Mutating a nanobody against a Curtobacterium CdiI immunity protein

The target was a CdiI immunity protein domain-containing protein from Curtobacterium, or possibly one domain of it: MTGLTEIGYENYSEAIPLLGGFLENLYQYWWDDYSSVADYVDFYIDGLSREELAGMSKEFVSLGADGAEGREVDAFLRRMNANYRLGSGSGRALLREVGKRVKELADGAVPKVFD

The starting nanobody, numbered sequentially and not by an antibody scheme, was: QVQLQESGGGLVQAGGSLRLSCTTSGFTAGLKAISWFRQAPGEEREFVGAIRIKDGSTDYADSVKGRFTISRDNAKNTFYLQMNSLKTEDTAVYYCAAAFNPRPYDPELYGYWGQGTQVTVSS

Computed backbone of the complex, before any changes:
Amino acid sequence: MTGLTEIGYENYSEAIPLLGGFLENLYQYWWDDYSSVADYVDFYIDGLSREELAGMSKEFVSLGADGAEGREVDAFLRRMNANYRLGSGSGRALLREVGKRVKELADGAVPKVFD
Amino acid sequence: QVQLQESGGGLVQAGGSLRLSCTTSGFTAGLKAISWFRQAPGEEREFVGAIRIKDGSTDYADSVKGRFTISRDNAKNTFYLQMNSLKTEDTAVYYCAAAFNPRPYDPELYGYWGQGTQVTVSS
């Protein structure tokens, strides 16, 4: 059991090494380069093995974020140094979109190709 | 978190050659490229070149194209910058950086840098 309230930039590697790596690499202004975080997921996972992608999806599930309060999600993302466009509920919406897309890709969806 | 350490800098005569190394350690899932930058005193960091992890393709700044070559040794997680036909204007601190971003030439998009290694080219 991993708690959303305990994981951050300094300690994520034991619980969510793959998902945590993604979140800490949500760079400043990524939203100017991609129309959605799902598009950035497709870019990011290019070159990950099938095992790594499946692991990333399992890590999202183990995080337990689906039931978490929005402010708890925002605090988690802040501890992960994740950048995202601010707005009411934006951190919760972002994390849900990441989890959904990772699961789709792990289930065989074809990622977008970027140049 | 990925960690990087540069080595191989030094003093070299113009026209000479030098090979820099960048050793990577730590988490590397999602790594897109290893990039080299350089910074002369009073200047902003300047893109030198990059090697893509996916296919090993390289890209170089015009100022070094044809003189510098980036390569990788997968067995050691080590990347090299071979610098030939060095000029005095190549004098700088050289940095390697890990790219998880789509624009490897933009230093503002990087969160993972080595500490740098000094290259000094004397005339």

Every structure and outcome described here was computed, and none rests on a binding measurement.

Round 1 made the mutation K32→Q in the binder's CDR1, and it underperformed the starting design in silico by a wide margin. The lysine had hydrogen bonded to the backbone of target F43, Y44 and D46 while lying against F43 and Y44. These residues sit where a helix ends and a loop begins, a place where exposed carbonyl oxygens generally welcome a positive charge. Glutamine is shorter and neutral, which may be why the mutant could not be placed reliably on the target. The starting design remained the incumbent, the best design so far and the parent of the next mutant.

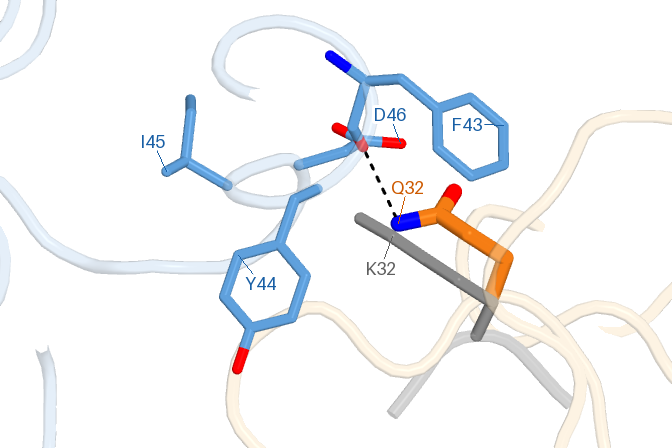
Binder K32→Q beside target F43, Y44, I45 and D46, with the old side chain in gray, the new one in orange and target residues in blue. Here and below, any dashes link polar atoms that lie close in one sampled model; only those that persist from model to model count as bonds in the text.

Round 2 tried K32→V, which was predicted to destabilize the complex and was discarded. Valine's short hydrocarbon side chain cannot donate the hydrogen bonds that lysine made to the target backbone. No trustworthy binding mode emerged, so its own contacts could not be read.

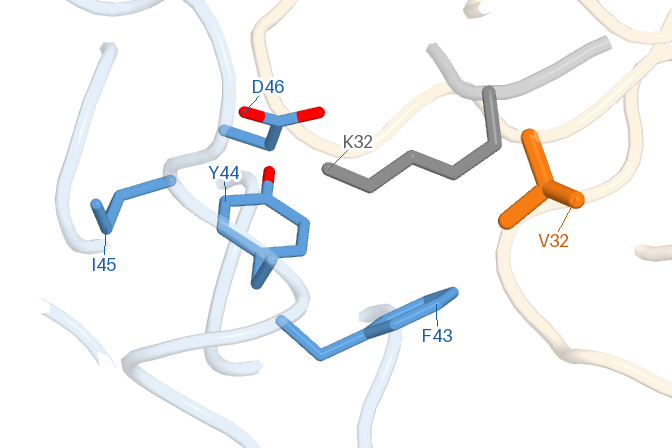
Binder K32→V with target F43, Y44, I45 and D46.

In round 3, N101→H in CDR3 outperformed the incumbent in silico and took its place. Asparagine and histidine both rested against target Y27, and nearby, binder P102 lost its contact with target D33. The gain therefore did not come with any new partner. A plausible reading is that the flat imidazole ring met the tyrosine better than a small amide did, while remaining polar.

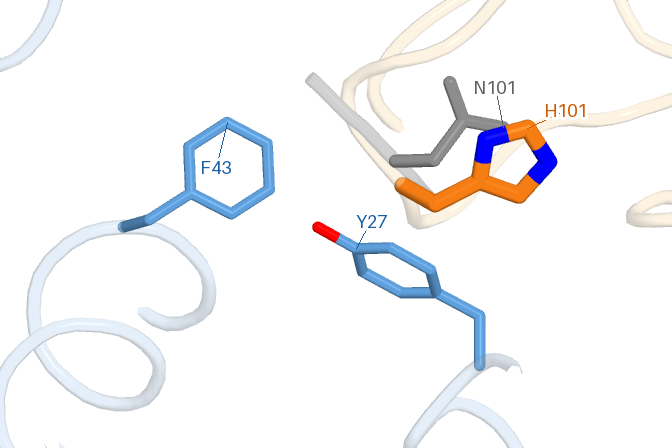
Binder N101→H with target Y27 and F43.

Round 4 changed the same position again with H101→F, a mutation expected to reduce affinity. Phenylalanine kept the contact with target Y27. Elsewhere, binder Q1 gained a backbone hydrogen bond to target Y12, and binder F27 came against target G21. Added contacts evidently did not guarantee a better design. Histidine's smaller size or its ring nitrogens may have mattered in a way the contacts did not reveal, and H101 stayed.

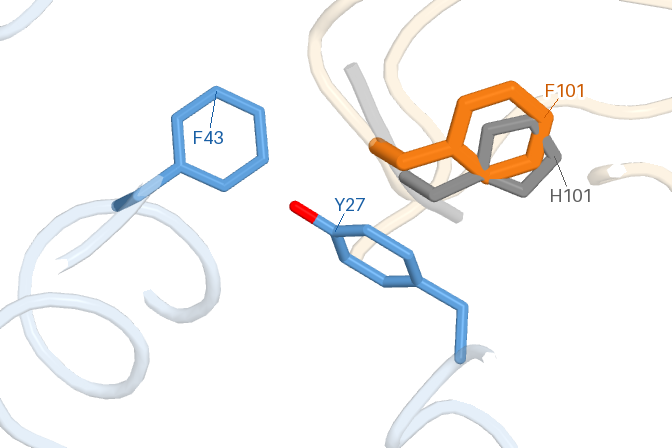
Binder H101→F with target Y27 and F43.

Round 5 introduced G30→A in CDR1, which was predicted to stabilize the complex and was carried forward alongside H101. Glycine had only grazed target Y44 and L48, whereas alanine settled against Y44. The added methyl group probably filled a little space beside the ring, and it may also have made the loop less flexible. The design gained overall even though binder F27 lost its packing against target P17, as did binder Y112 against target E24.

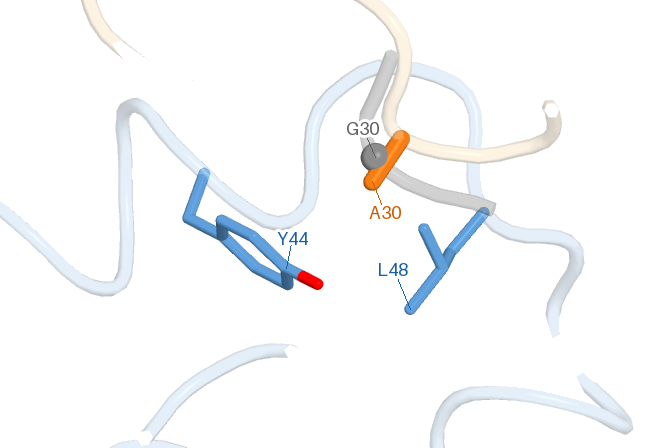
Binder G30→A with target Y44 and L48.

The neighbouring mutation A29→L, in round 6, was expected to reduce affinity sharply. In the incumbent, the alanine lay at the edge of contact with target D46, G47, L48 and E52. With leucine there, the prediction no longer settled on a dependable complex. Light contact need not mean that a greasy pocket is waiting to be filled, and a branched hydrocarbon may have been a poor match for the nearby acidic side chains. Alanine was retained.

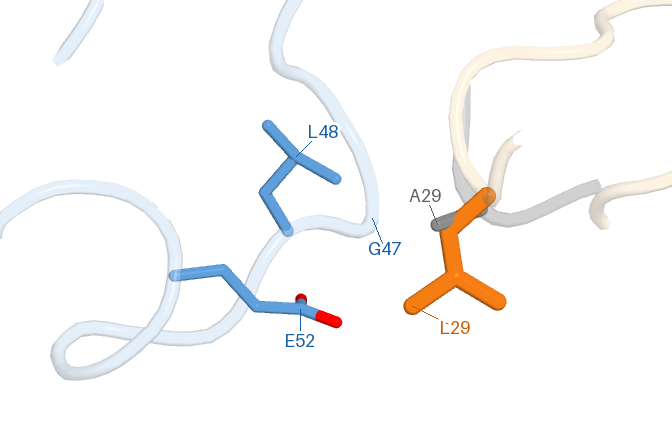
Binder A29→L with target G47, L48 and E52.

Round 7 tested K32→L, and the mutant badly underperformed the incumbent in silico. Leucine could in principle imitate the way lysine's carbon chain lay against target F43 and Y44, but it has nothing to offer their backbone oxygens. Its placement on the target was uncertain, suggesting that hydrophobic contact alone was not enough here.

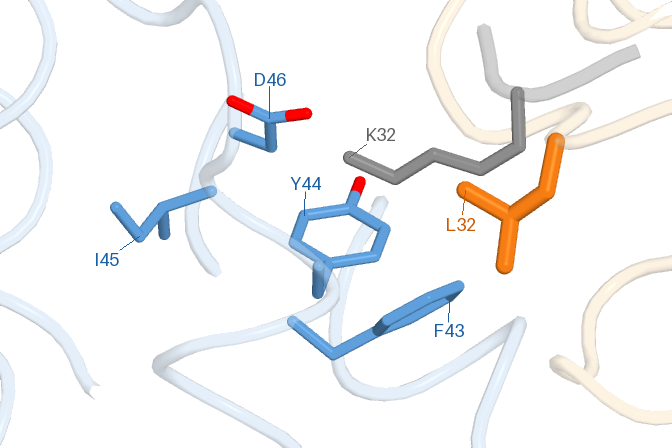
Binder K32→L with target F43, Y44, I45 and D46.

In round 8, F100→I in CDR3 was predicted to destabilize the complex severely and was dropped. The phenylalanine had lain against N25 on a target helix, while the isoleucine variant gave no credible docked arrangement. Both side chains are hydrophobic, so shape was the likelier issue. Isoleucine branches close to the backbone and lacks the reach and flat face of an aromatic ring.

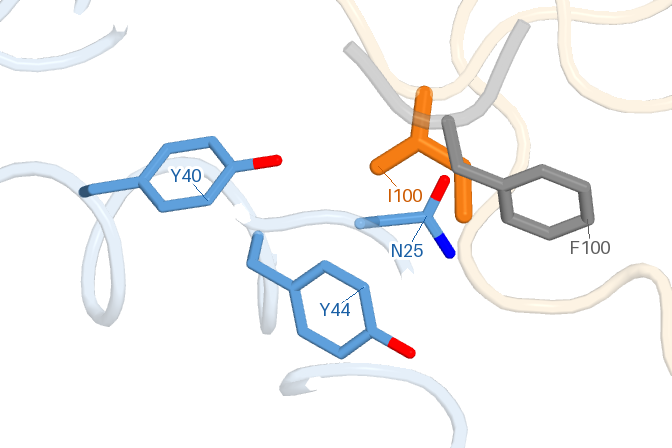
Binder F100→I with target N25, Y40 and Y44.

Round 9 brought A30→M in CDR1, with an expected reduction in affinity. Where alanine had touched target Y44, methionine reached I45 and L48 as well, so the contacts alone did not account for the loss. Fitting a long, flexible chain there may have cost more than it returned. Among the residues tried at position 30, a methyl group did better than either no side chain or a long one, and A30 stayed.

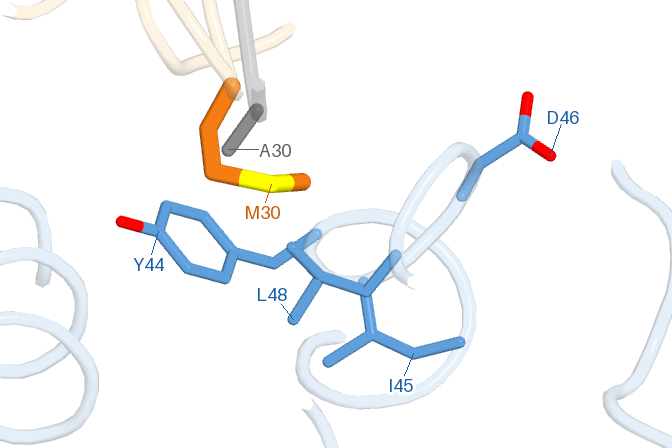
Binder A30→M with target Y44, I45, D46 and L48.

With F100→Y in round 10, the design performed about as well as the incumbent in silico. Tyrosine preserved the packing against target N25 and also reached target Y44. Set beside the isoleucine result, this suggested that the aromatic ring was the useful feature and that a hydroxyl was merely tolerated. The incumbent kept its phenylalanine.

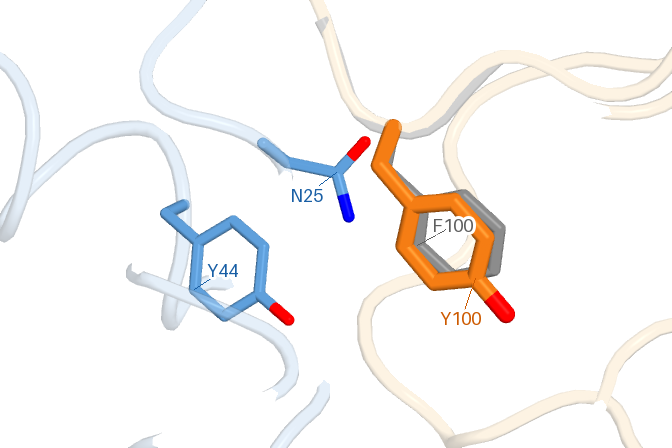
Binder F100→Y with target N25 and Y44.

Round 11 repeated K32→Q, now in a design carrying A30 and H101, and it was predicted to destabilize the complex greatly. The incumbent's lysine still bonded to the backbone of target F43, Y44 and D46, and glutamine again left the binding geometry unresolved. The gains elsewhere had apparently not lessened the dependence on this residue.

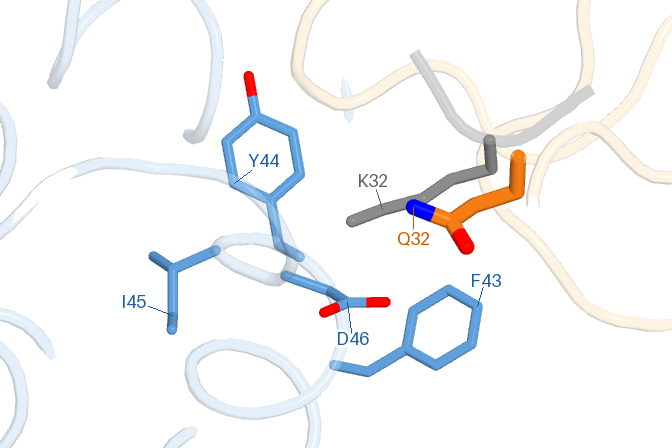
Binder K32→Q with target F43, Y44, I45 and D46.

Round 12 substituted K32→Y, for which a steep reduction in affinity was expected. An aromatic residue might seem a natural partner for target F43 and Y44, but lysine had engaged their backbone in addition to lying against them. A bulky, neutral ring probably could not present a donor in the same way. No reliable complex was obtained, and the lysine remained.

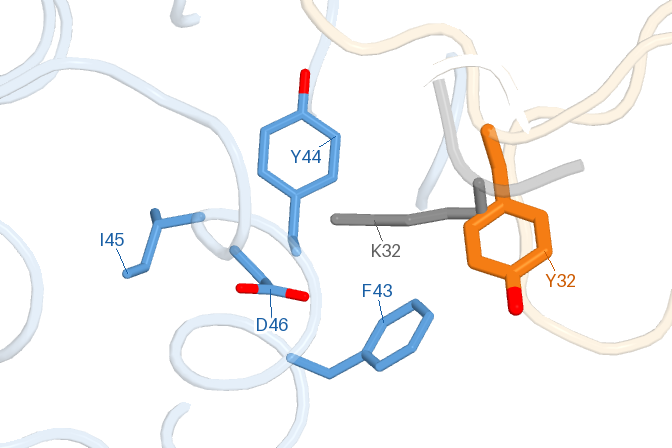
Binder K32→Y with target F43, Y44, I45 and D46.

In round 13, the CDR3 mutation H101→M underperformed heavily in silico and was set aside. Histidine had rested on target Y27, whereas the methionine variant could not be positioned with any certainty. Histidine had now done better than a polar amide, a larger nonpolar ring and a flexible nonpolar chain. By inference, the site suited a compact ring with some polarity.

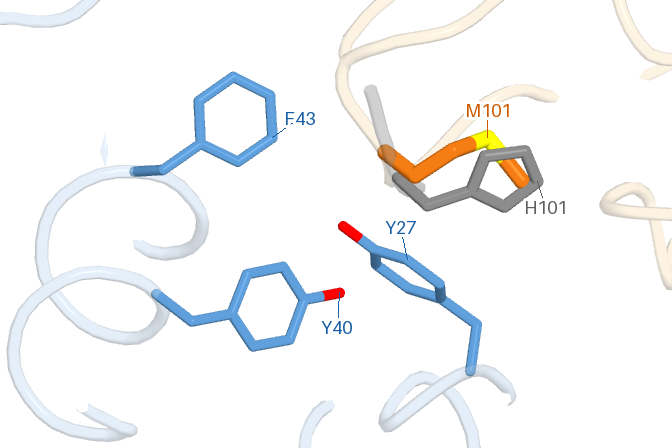
Binder H101→M with target Y27, Y40 and F43.

Round 14 made P104→I, further along CDR3; this was expected to enhance affinity, and the mutant became the incumbent. Neither proline nor isoleucine touched the target consistently, but the adjacent binder residue R103 gained packing against target Y27. The effect was presumably indirect. Proline restricts the backbone, and replacing it may have let the loop present its other side chains more favorably.

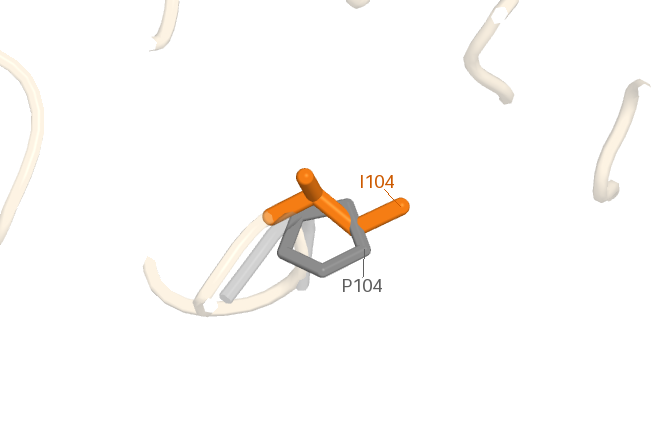
Binder P104→I, with no target residue near enough to be drawn.

L109→W, also in CDR3, followed in round 15 and was predicted to destabilize the complex. The incumbent's leucine only brushed target Q28, while tryptophan lay against target Y27. The new contact did not explain the loss. One possibility is that the large indole crowded a tyrosine that other CDR3 residues already used. Leucine was kept.

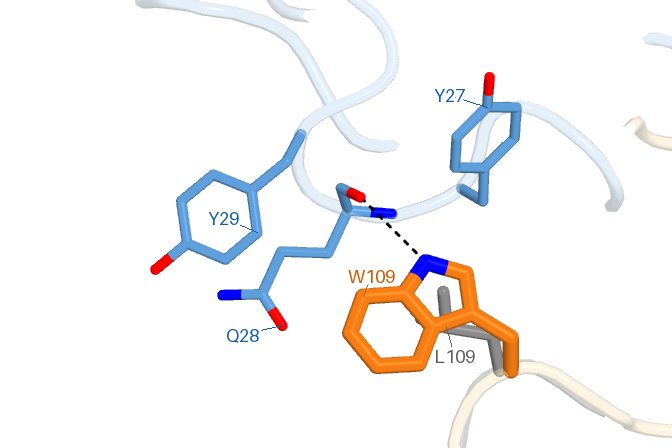
Binder L109→W with target Y27, Q28 and Y29.

Round 16 combined A29→N and L31→M in CDR1, and together they outperformed the incumbent in silico, so both were carried forward. Alanine 29, which by then rested against target L48, gave way to an asparagine that hydrogen bonded to target E52. Position 31 had no persistent contact before or after. Elsewhere, binder F27 gained packing against target L48, binder F100 against target Y44, and binder Y112 against target E24. An amide donor suits a glutamate, but neither mutation was tested alone, so the credit belonged to the pair.

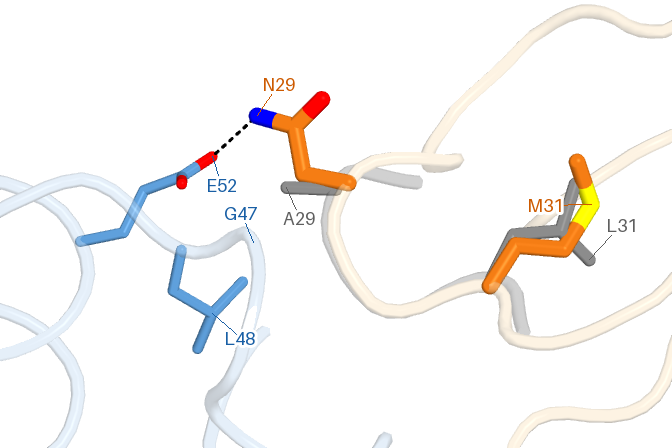
Binder A29→N and L31→M with target G47, L48 and E52.

Round 17 paired N29→W with K32→V, a combination expected to reduce affinity drastically. It removed both the asparagine that bonded to target E52 and the lysine that held the backbone of target F43, Y44 and D46, and no convincing binding mode remained. Valine had already been unfavorable alone, but in an earlier design, so tryptophan's share of the loss could not be determined. Neither mutation was adopted.

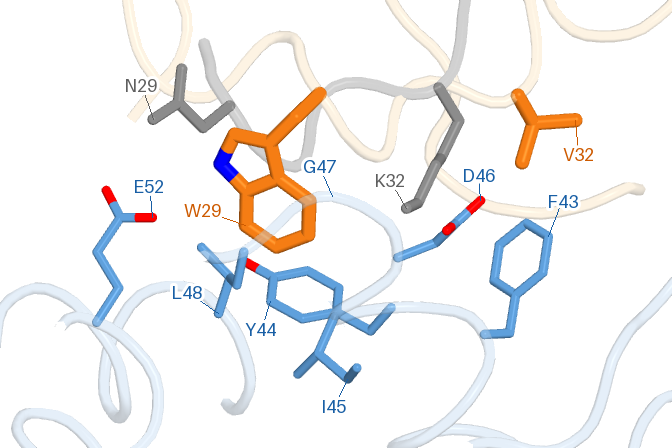
Binder N29→W and K32→V with target F43, Y44, I45, D46, G47, L48 and E52.

In round 18, K32→M was predicted to destabilize the complex strongly and was rejected. Methionine resembles lysine in being long and unbranched, and might have preserved the packing against target F43 and Y44, yet it too left the nanobody without a well-defined position. This was the clearest sign that the site depended on lysine's charged, hydrogen-bonding tip.

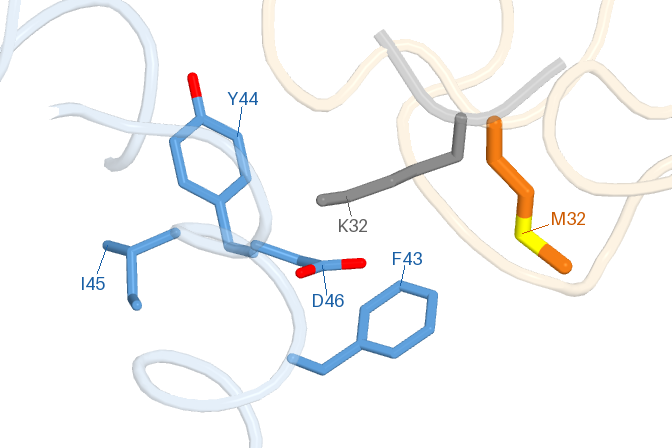
Binder K32→M with target F43, Y44, I45 and D46.

Round 19 tried N29→R in CDR1, which left predicted affinity essentially unchanged. Arginine replaced the asparagine's hydrogen bond to target E52 with a salt bridge and packing against the same glutamate. The attraction may have been offset by the cost of stripping water from the charges and ordering a long side chain. Asparagine stayed in the incumbent.

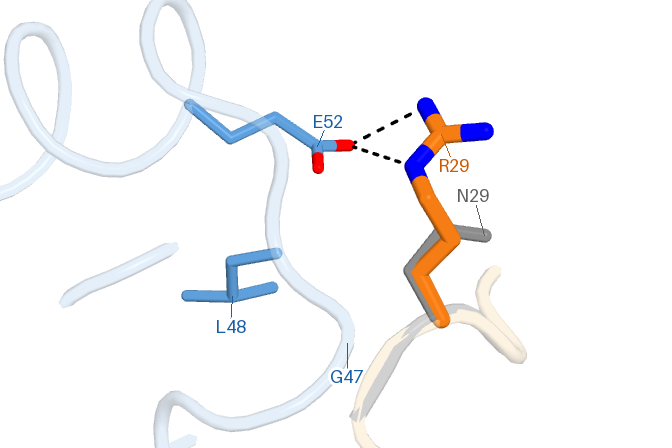
Binder N29→R with target G47, L48 and E52.

The best design overall was thus the one from round 16, carrying A29→N, G30→A, L31→M, N101→H and P104→I. It far outperformed the starting nanobody in silico, and its interface was predicted with confidence.

Its sequence was: QVQLQESGGGLVQAGGSLRLSCTTSGFTNAMKAISWFRQAPGEEREFVGAIRIKDGSTDYADSVKGRFTISRDNAKNTFYLQMNSLKTEDTAVYYCAAAFHPRIYDPELYGYWGQGTQVTVSS

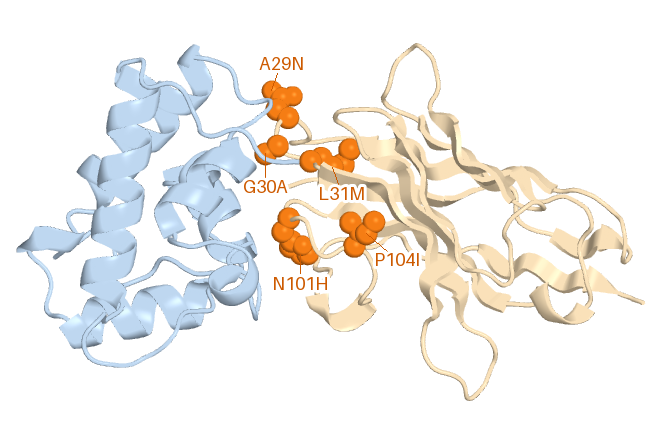
The whole final complex, with the target in pale blue, the binder in pale orange and the side chains that differ from the start as orange spheres.

The predictions favored, most consistently, a lysine at binder position 32, hydrogen bonding to the backbone of target F43, Y44 and D46 at the end of a helix. Around it in CDR1, they favored a small alanine at 30 against target Y44, and a polar partner for target E52 at 29, where asparagine and arginine served about equally. The advantage of asparagine over alanine was seen only together with methionine at 31.

In CDR3, the predictions favored phenylalanine or tyrosine at 100 against target N25 and Y44, histidine at 101 against target Y27 and Y40, and isoleucine over proline at 104, away from direct contact. Other binder residues supported the final modelled interface but were never varied, so their preferences remained unknown. K54 and R103 formed salt bridges with target D46 and D33 respectively, P102 nestled against target Y27, Y34 and F43, and Y112 hydrogen bonded to target E24 and N25. Binder F27 lay against target L18 and L48, and binder Q1 against target Y12.

The changes to avoid in the binder, according to the predictions, were neutral replacements for K32, isoleucine in place of the ring at 100, phenylalanine or methionine at 101, and larger hydrophobic side chains at 29, 30 or 109, even when they touched more of the target.